# Substitutions in a nanobody against a HicB-like antitoxin

The surface covered here is a mixed one: helices supply greasy side chains ringed by acidic ones, and nearby loops and a strand add aromatic and polar groups. It belongs to the HicB-like antitoxin of toxin-antitoxin system domain-containing protein from Cyanophyceae, and the binder is a nanobody. Every gain, loss or tie described below is a computed estimate, as are the structures; nothing has been measured.

Target sequence: MNCQYSILIQWSNEDQKYIVSLPEFGPYAHTHGNSYEEALKNGQEVLELLIEDYQARNKPLPKPSNLKVTVEV

Starting nanobody: QVQLVESGGGLVQAGGSLRLACIASGRTSLLAAMAWFRQAPGKEREFVAAIILSSGNTYYGESVKGRFTISRDNAKNTVYLQMNRLKPEDTAVYFCAAALTDRGYVRILEAYFFWGQGTQVTVSS

Residues are numbered sequentially along each chain shown. On the target, V46, L49 and L50 form the greasy part of the helical surface, with E45, E48, E52 and D53 around them. Y28, A29 and H30 lie to one side, and E14 and D15 sit in a loop. The nanobody reaches this surface mainly through CDR1 (R27, L30) and CDR3 (L100 to F114), while framework residues Q1 and V2 touch E52 and L49. Each candidate below is compared with the baseline, the best design so far.

## R27K

Q: In CDR1, binder R27 forms a salt bridge with target E48. Is complex formation with the target favoured or disfavoured by R27K?

A: Neither; formation is predicted to be about equally good. K27 keeps the salt bridge with E48 and also touches L49. The likely reason is that lysine preserves the positive charge. The baseline keeps R27.

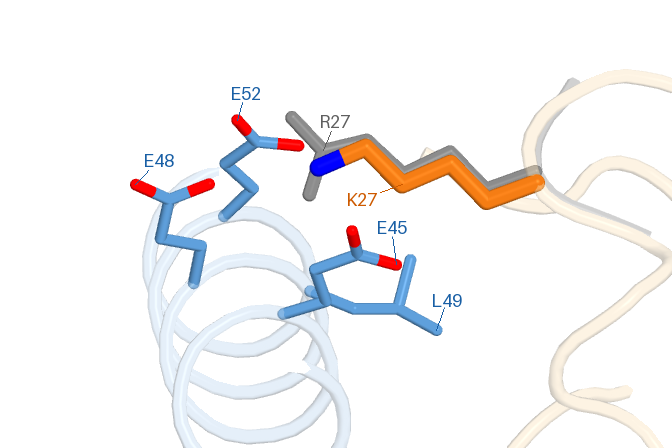
R27K in close-up, old side chain gray, new one orange and target residues, including E48 and L49, blue. Throughout, dashed lines are the polar contacts of just the one model drawn; some don't hold up in repeat predictions, and the text doesn't count them.

## L100G

Q: Binder L100, in CDR3, rests against target V46 and L50. Describe how the L100G variant binds the target compared with the baseline.

A: It is predicted to bind more weakly. The model settles on no dependable pose, so new contacts cannot be read. Glycine has no side chain to fill the greasy spot leucine occupied, which probably matters. L100 stays.

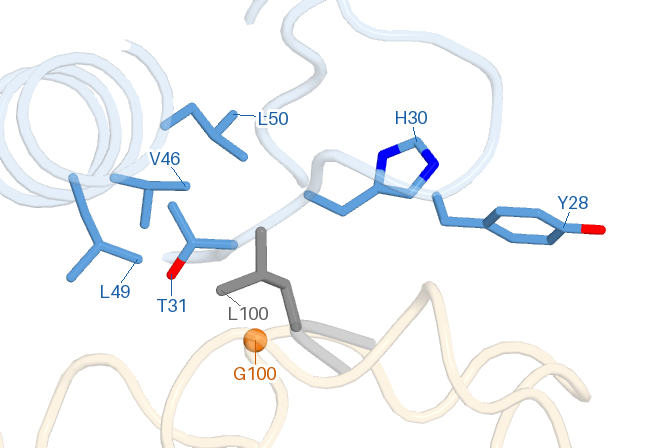
L100G in close-up, with target residues including V46 and L50.

## F114E

Q: Near the end of CDR3, binder F114 lies against target L49 and D53. Does F114E leave binding intact?

A: No, it is predicted to impair binding severely. No reliable placement emerges for E114. A plausible cause is that the substitution swaps a greasy ring for a negative charge beside the acidic D53. F114 stays.

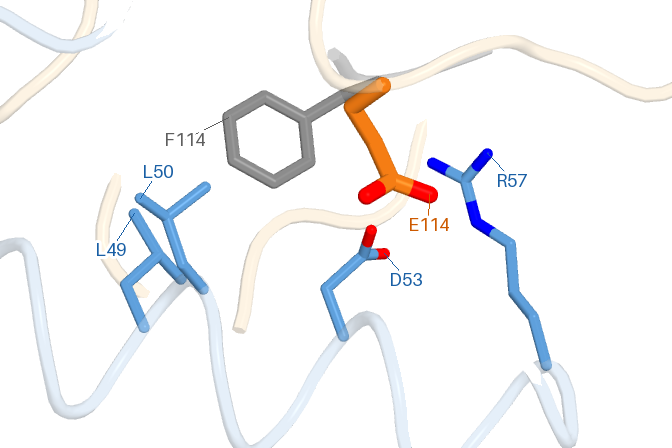
F114E laid onto the earlier design's pose, with target residues including L49 and D53.

## L100F, A111W

Q: Two CDR3 positions change together: L100, which touches target V46 and L50, and A111, which touches target Y28. Can the L100F, A111W variant out-bind the baseline?

A: No, the prediction is that it falls short. Neither new side chain is placed with confidence. Both are much bulkier than what they replace, so crowding is possible, but the pair cannot show which substitution costs more. Both are dropped.

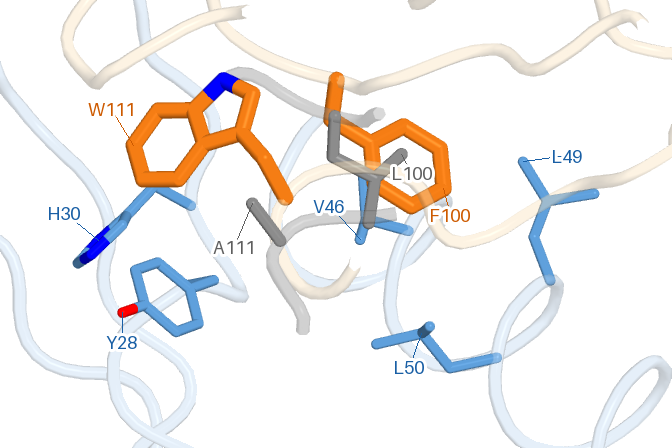
L100F and A111W in close-up, with target residues including Y28, V46 and L50.

## L30E

Q: Binder L30, in CDR1, sits against target E45 and V46. Is complex formation with the target favoured or disfavoured by L30E?

A: Strongly disfavoured, by prediction. The modelled pose is too uncertain to list contacts. Glutamate brings a negative charge towards E45 and gives up leucine's greasy surface, a likely double cost. L30 stays.

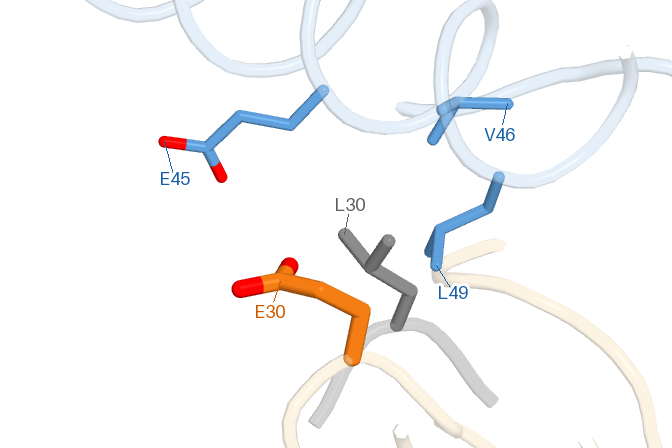
L30E in close-up, with target residues E45, V46 and L49.

## L30F

Q: The same CDR1 leucine, touching target E45 and V46, now becomes an aromatic residue. Describe how the L30F variant binds the target compared with the baseline.

A: It is predicted to bind more tightly. F30 keeps the contacts with E45 and V46 and adds N42, further along the helical surface. The larger side chain probably covers more of the target. F30 joins the baseline.

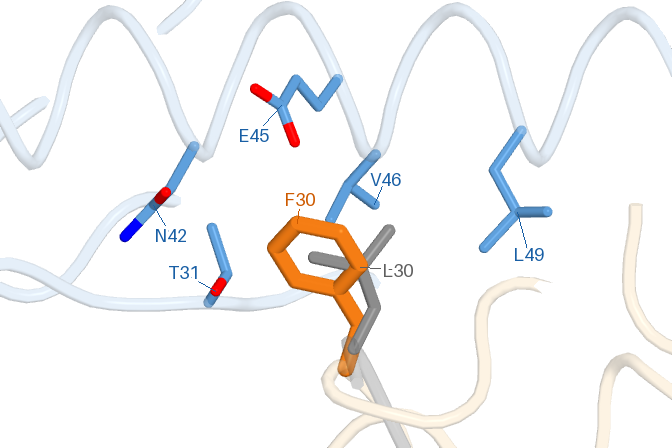
L30F in close-up, with target residues including N42, E45 and V46.

## L100N, R103K

Q: In CDR3, L100 touches target V46 and L50, while R103 forms a salt bridge with target D15. Does the combination L100N, R103K leave binding intact?

A: No, it is predicted to impair binding badly. Neither N100 nor K103 gets a trustworthy position. Polar asparagine suits a greasy spot poorly, whereas lysine at least keeps its charge; still, this pair alone cannot divide the blame. Neither substitution is kept.

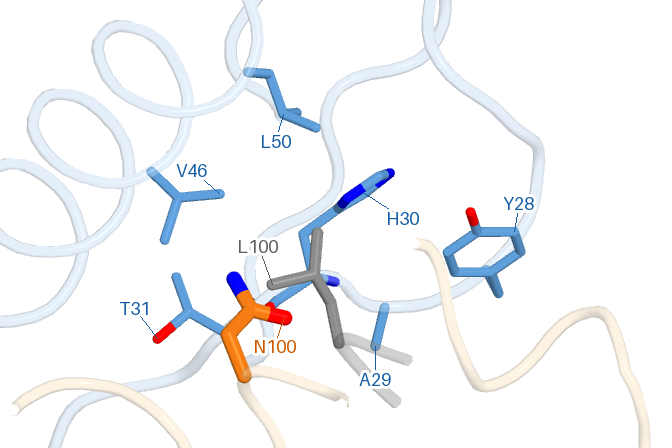
L100N in close-up, from the candidate that also carries R103K, with target residues including V46 and L50.

## A111F

Q: Binder A111, in CDR3, makes a small contact with target Y28. Can the A111F variant out-bind the baseline?

A: Yes, it is predicted to. F111 still meets Y28, now with an aromatic ring, and binder I108 gains contact with the same tyrosine. Greater nonpolar surface next to Y28 is the probable benefit. F111 joins F30 in the baseline.

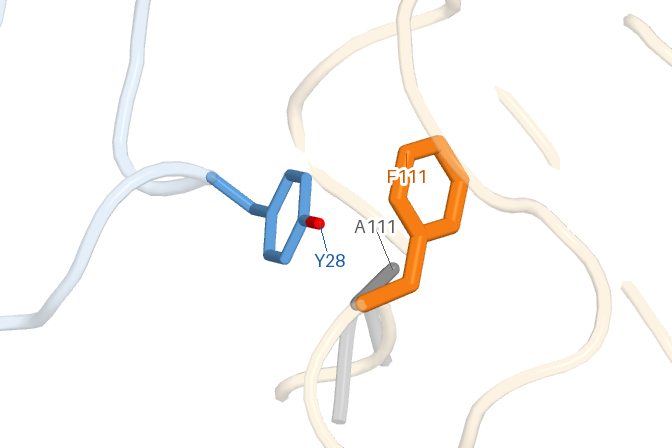
A111F in close-up, with target residue Y28.

## R27F

Q: In the current baseline, binder R27 pairs with target E48 and also touches L49. Is complex formation with the target favoured or disfavoured by R27F?

A: Disfavoured, the models suggest. F27 retains L49 but loses the salt bridge with E48. Greasy contact alone apparently does not repay the lost charge pairing. R27 stays.

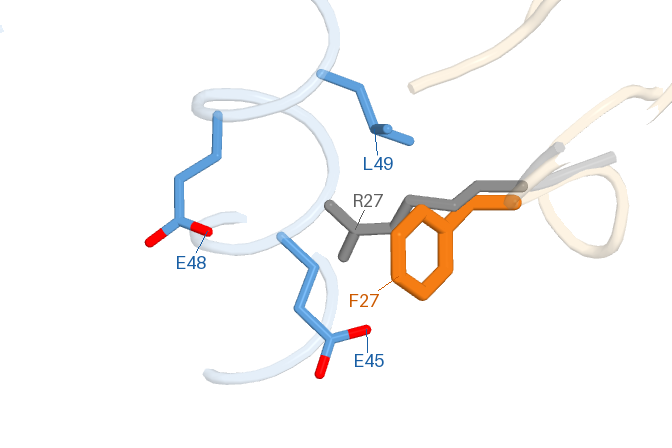
R27F in close-up, with target residues E45, E48 and L49.

## L100N

Q: Here L100, still set against target V46 and L50, changes with R103 left alone. Describe how the L100N variant binds the target compared with the baseline.

A: It is predicted to bind far more weakly. Again no dependable pose appears. This isolates the substitution: asparagine at 100 is enough for a large predicted loss, probably because it is polar where the target is greasy. L100 stays.

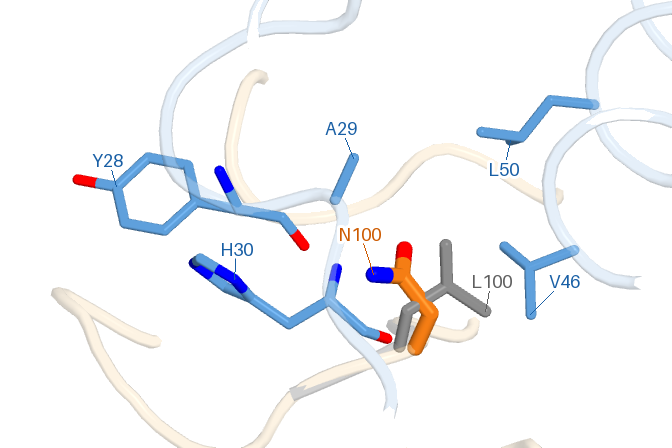
L100N laid onto the earlier design's pose, with target residues including V46 and L50.

## F113I

Q: Binder F113, in CDR3, touches target F25, Y28, A29 and L50. Does F113I leave binding intact?

A: No, it is predicted to impair binding. I113 keeps only Y28. Isoleucine is greasy too, but smaller and without a ring, so it probably cannot span the same set of neighbours. F113 stays.

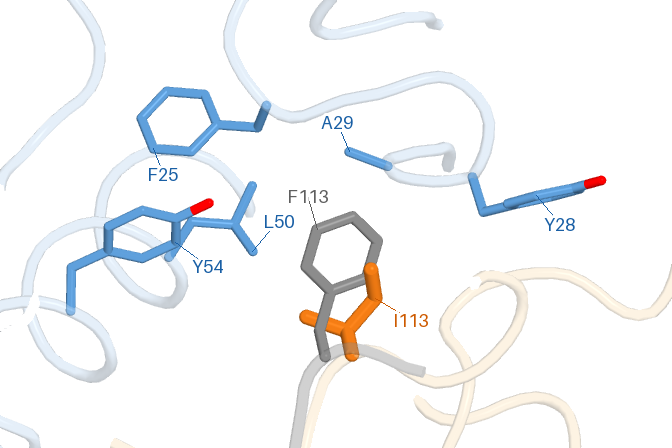
F113I in close-up, with target residues including F25, Y28, A29 and L50.

## T101G

Q: Binder T101, in CDR3, lies against target Y28 and H30. Can the T101G variant out-bind the baseline?

A: No, it is expected to fall short. G101 keeps just a faint contact with Y28 and none with H30. The missing side chain is the simplest explanation. T101 stays.

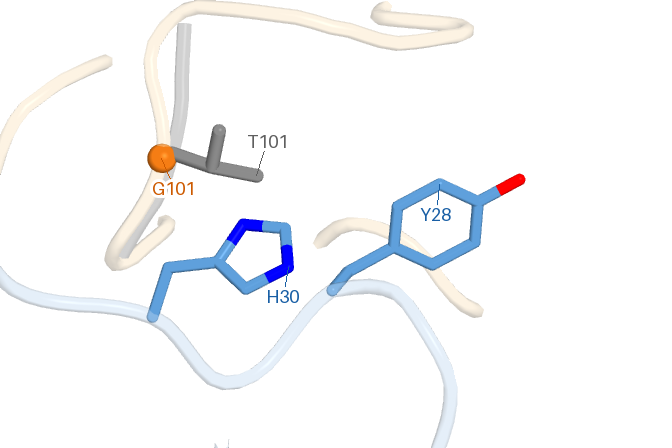
T101G in close-up, with target residues Y28 and H30.

## L100M

Q: L100, touching target V46 and L50, is now exchanged for another greasy residue. Is complex formation with the target favoured or disfavoured by L100M?

A: Strongly disfavoured, according to the prediction. Yet M100 keeps both V46 and L50 and adds A29, so the contacts do not explain the drop. L100 stays.

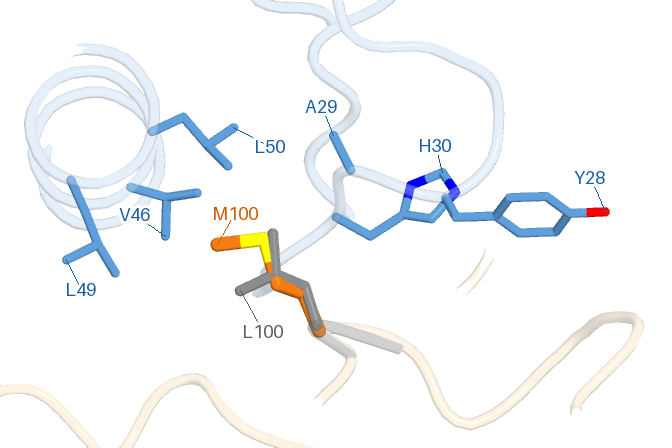
L100M in close-up, with target residues including A29, V46 and L50.

## F30R, R103K

Q: Binder F30 touches target N42, E45 and V46, and R103 forms salt bridges with target E14 and D15. Describe how the F30R, R103K variant binds the target compared with the baseline.

A: It is predicted to bind far more weakly. R30 gains a salt bridge with E45 and a hydrogen bond to N42, still touching N42 and V46, and binder R27 gains a salt bridge with E52. K103 keeps D15 but loses E14. The new polar contacts leave so large a drop unexplained, and the two substitutions are not separated. F30 and R103 stay.

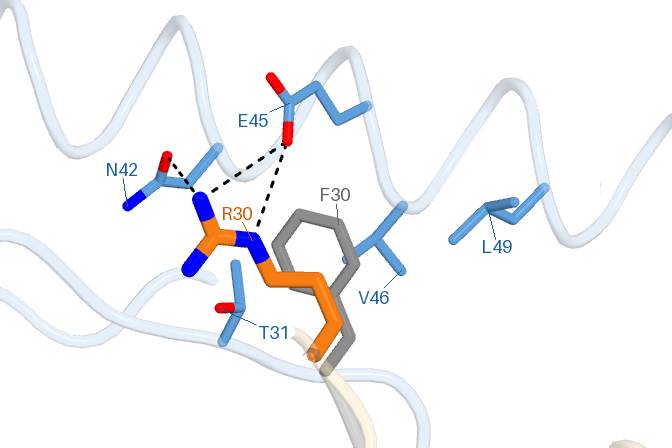
F30R in close-up, from the candidate that also carries R103K, with target residues including N42, E45 and V46.

## R27Y

Q: Binder R27 pairs with target E48 and touches L49. Does R27Y leave binding intact?

A: No, it is predicted to impair binding. Y27 touches L49 but has no salt bridge with E48. As with phenylalanine, the lost positive charge is the likely cost. R27 stays.

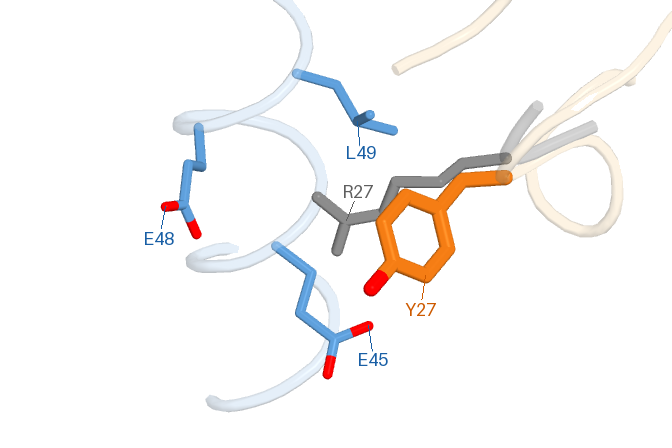
R27Y in close-up, with target residues E45, E48 and L49.

## R27V, T101N

Q: R27 pairs with target E48 and touches L49, while T101 touches target Y28 and H30. Can the R27V, T101N variant out-bind the baseline?

A: No, it is predicted to fall short. V27 keeps L49 without the salt bridge, and N101 keeps H30 without Y28. Losing the charge at 27 probably contributes, but the share of each substitution is unknown. Both are dropped.

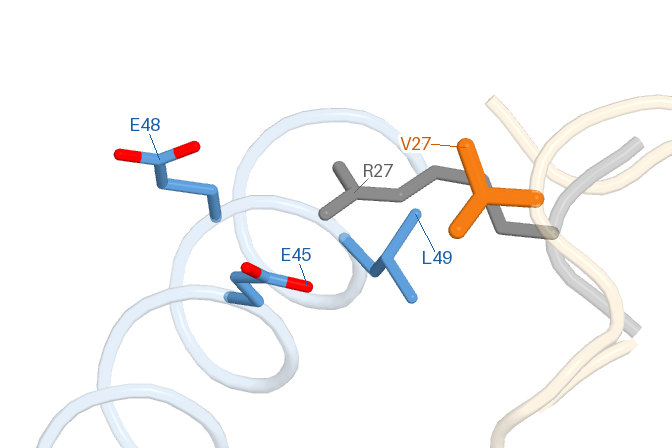
R27V in close-up, from the candidate that also carries T101N, with target residues E45, E48 and L49.

## F30Y, Y105D

Q: Binder F30 touches target N42, E45 and V46, while Y105, in CDR3, has only a slight contact with target Y28. Is complex formation with the target favoured or disfavoured by F30Y, Y105D?

A: Favoured, by prediction. Y30 keeps F30's contacts, adds L49 and forms hydrogen bonds to N42 and E45. D105 touches Y28 as slightly as before. Tyrosine's added hydroxyl suits the polar neighbours and may account for the gain, though the pair is untested apart. Both substitutions join the baseline.

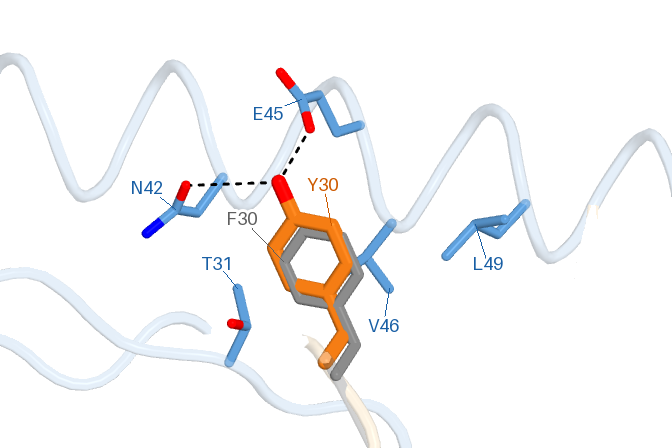
F30Y in close-up, from the candidate that also carries Y105D, with target residues including N42, E45, V46 and L49.

## F111A

Q: Binder F111 lies against target Y28. Describe how the F111A variant, which restores the starting residue, binds the target compared with the baseline.

A: It is predicted to bind more weakly. A111 still meets Y28 and binder E110 gains contact there, but Y30 loses L49. The smaller side chain probably offers Y28 less surface, in keeping with the earlier gain from A111F. F111 stays.

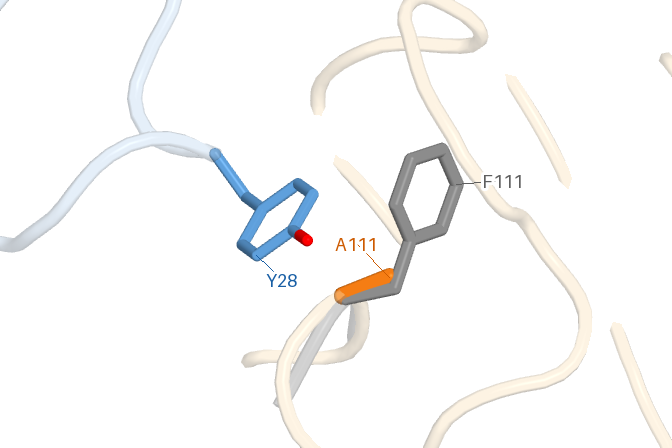
F111A in close-up, with target residue Y28.

## The final design and what this target wants

The best design carries L30Y, Y105D and A111F, and is predicted to be far better than the start, with moderate confidence in its modelled interface.

Final nanobody: QVQLVESGGGLVQAGGSLRLACIASGRTSYLAAMAWFRQAPGKEREFVAAIILSSGNTYYGESVKGRFTISRDNAKNTVYLQMNRLKPEDTAVYFCAAALTDRGDVRILEFYFFWGQGTQVTVSS

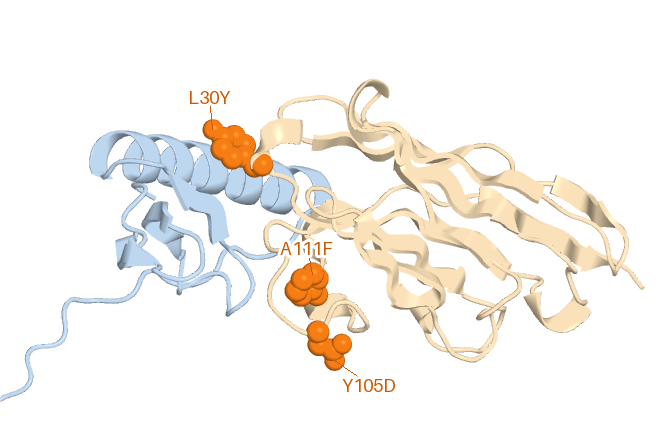
The whole final complex, target pale blue and binder pale orange, with side chains that differ from the start as orange spheres.

The predictions favor a positive charge at 27, facing E48: lysine ties with arginine, while every uncharged replacement loses, one of them in a pair. Position 30 favors an aromatic ring over leucine. Tyrosine there looks best beside N42 and E45, though it arrived with Y105D; glutamate is to be avoided, and arginine did badly alongside R103K.

Position 100 favors leucine itself, against V46 and L50. Glycine, asparagine and even methionine lose, and phenylalanine fails in a pair. Around Y28, phenylalanine is favored at 111 and 113, and threonine at 101, where glycine loses. Position 114 favors phenylalanine near L49 and D53, and a negative charge there is best avoided. R103 faces E14 and D15, so a positive charge makes sense, but lysine was tried only in combinations.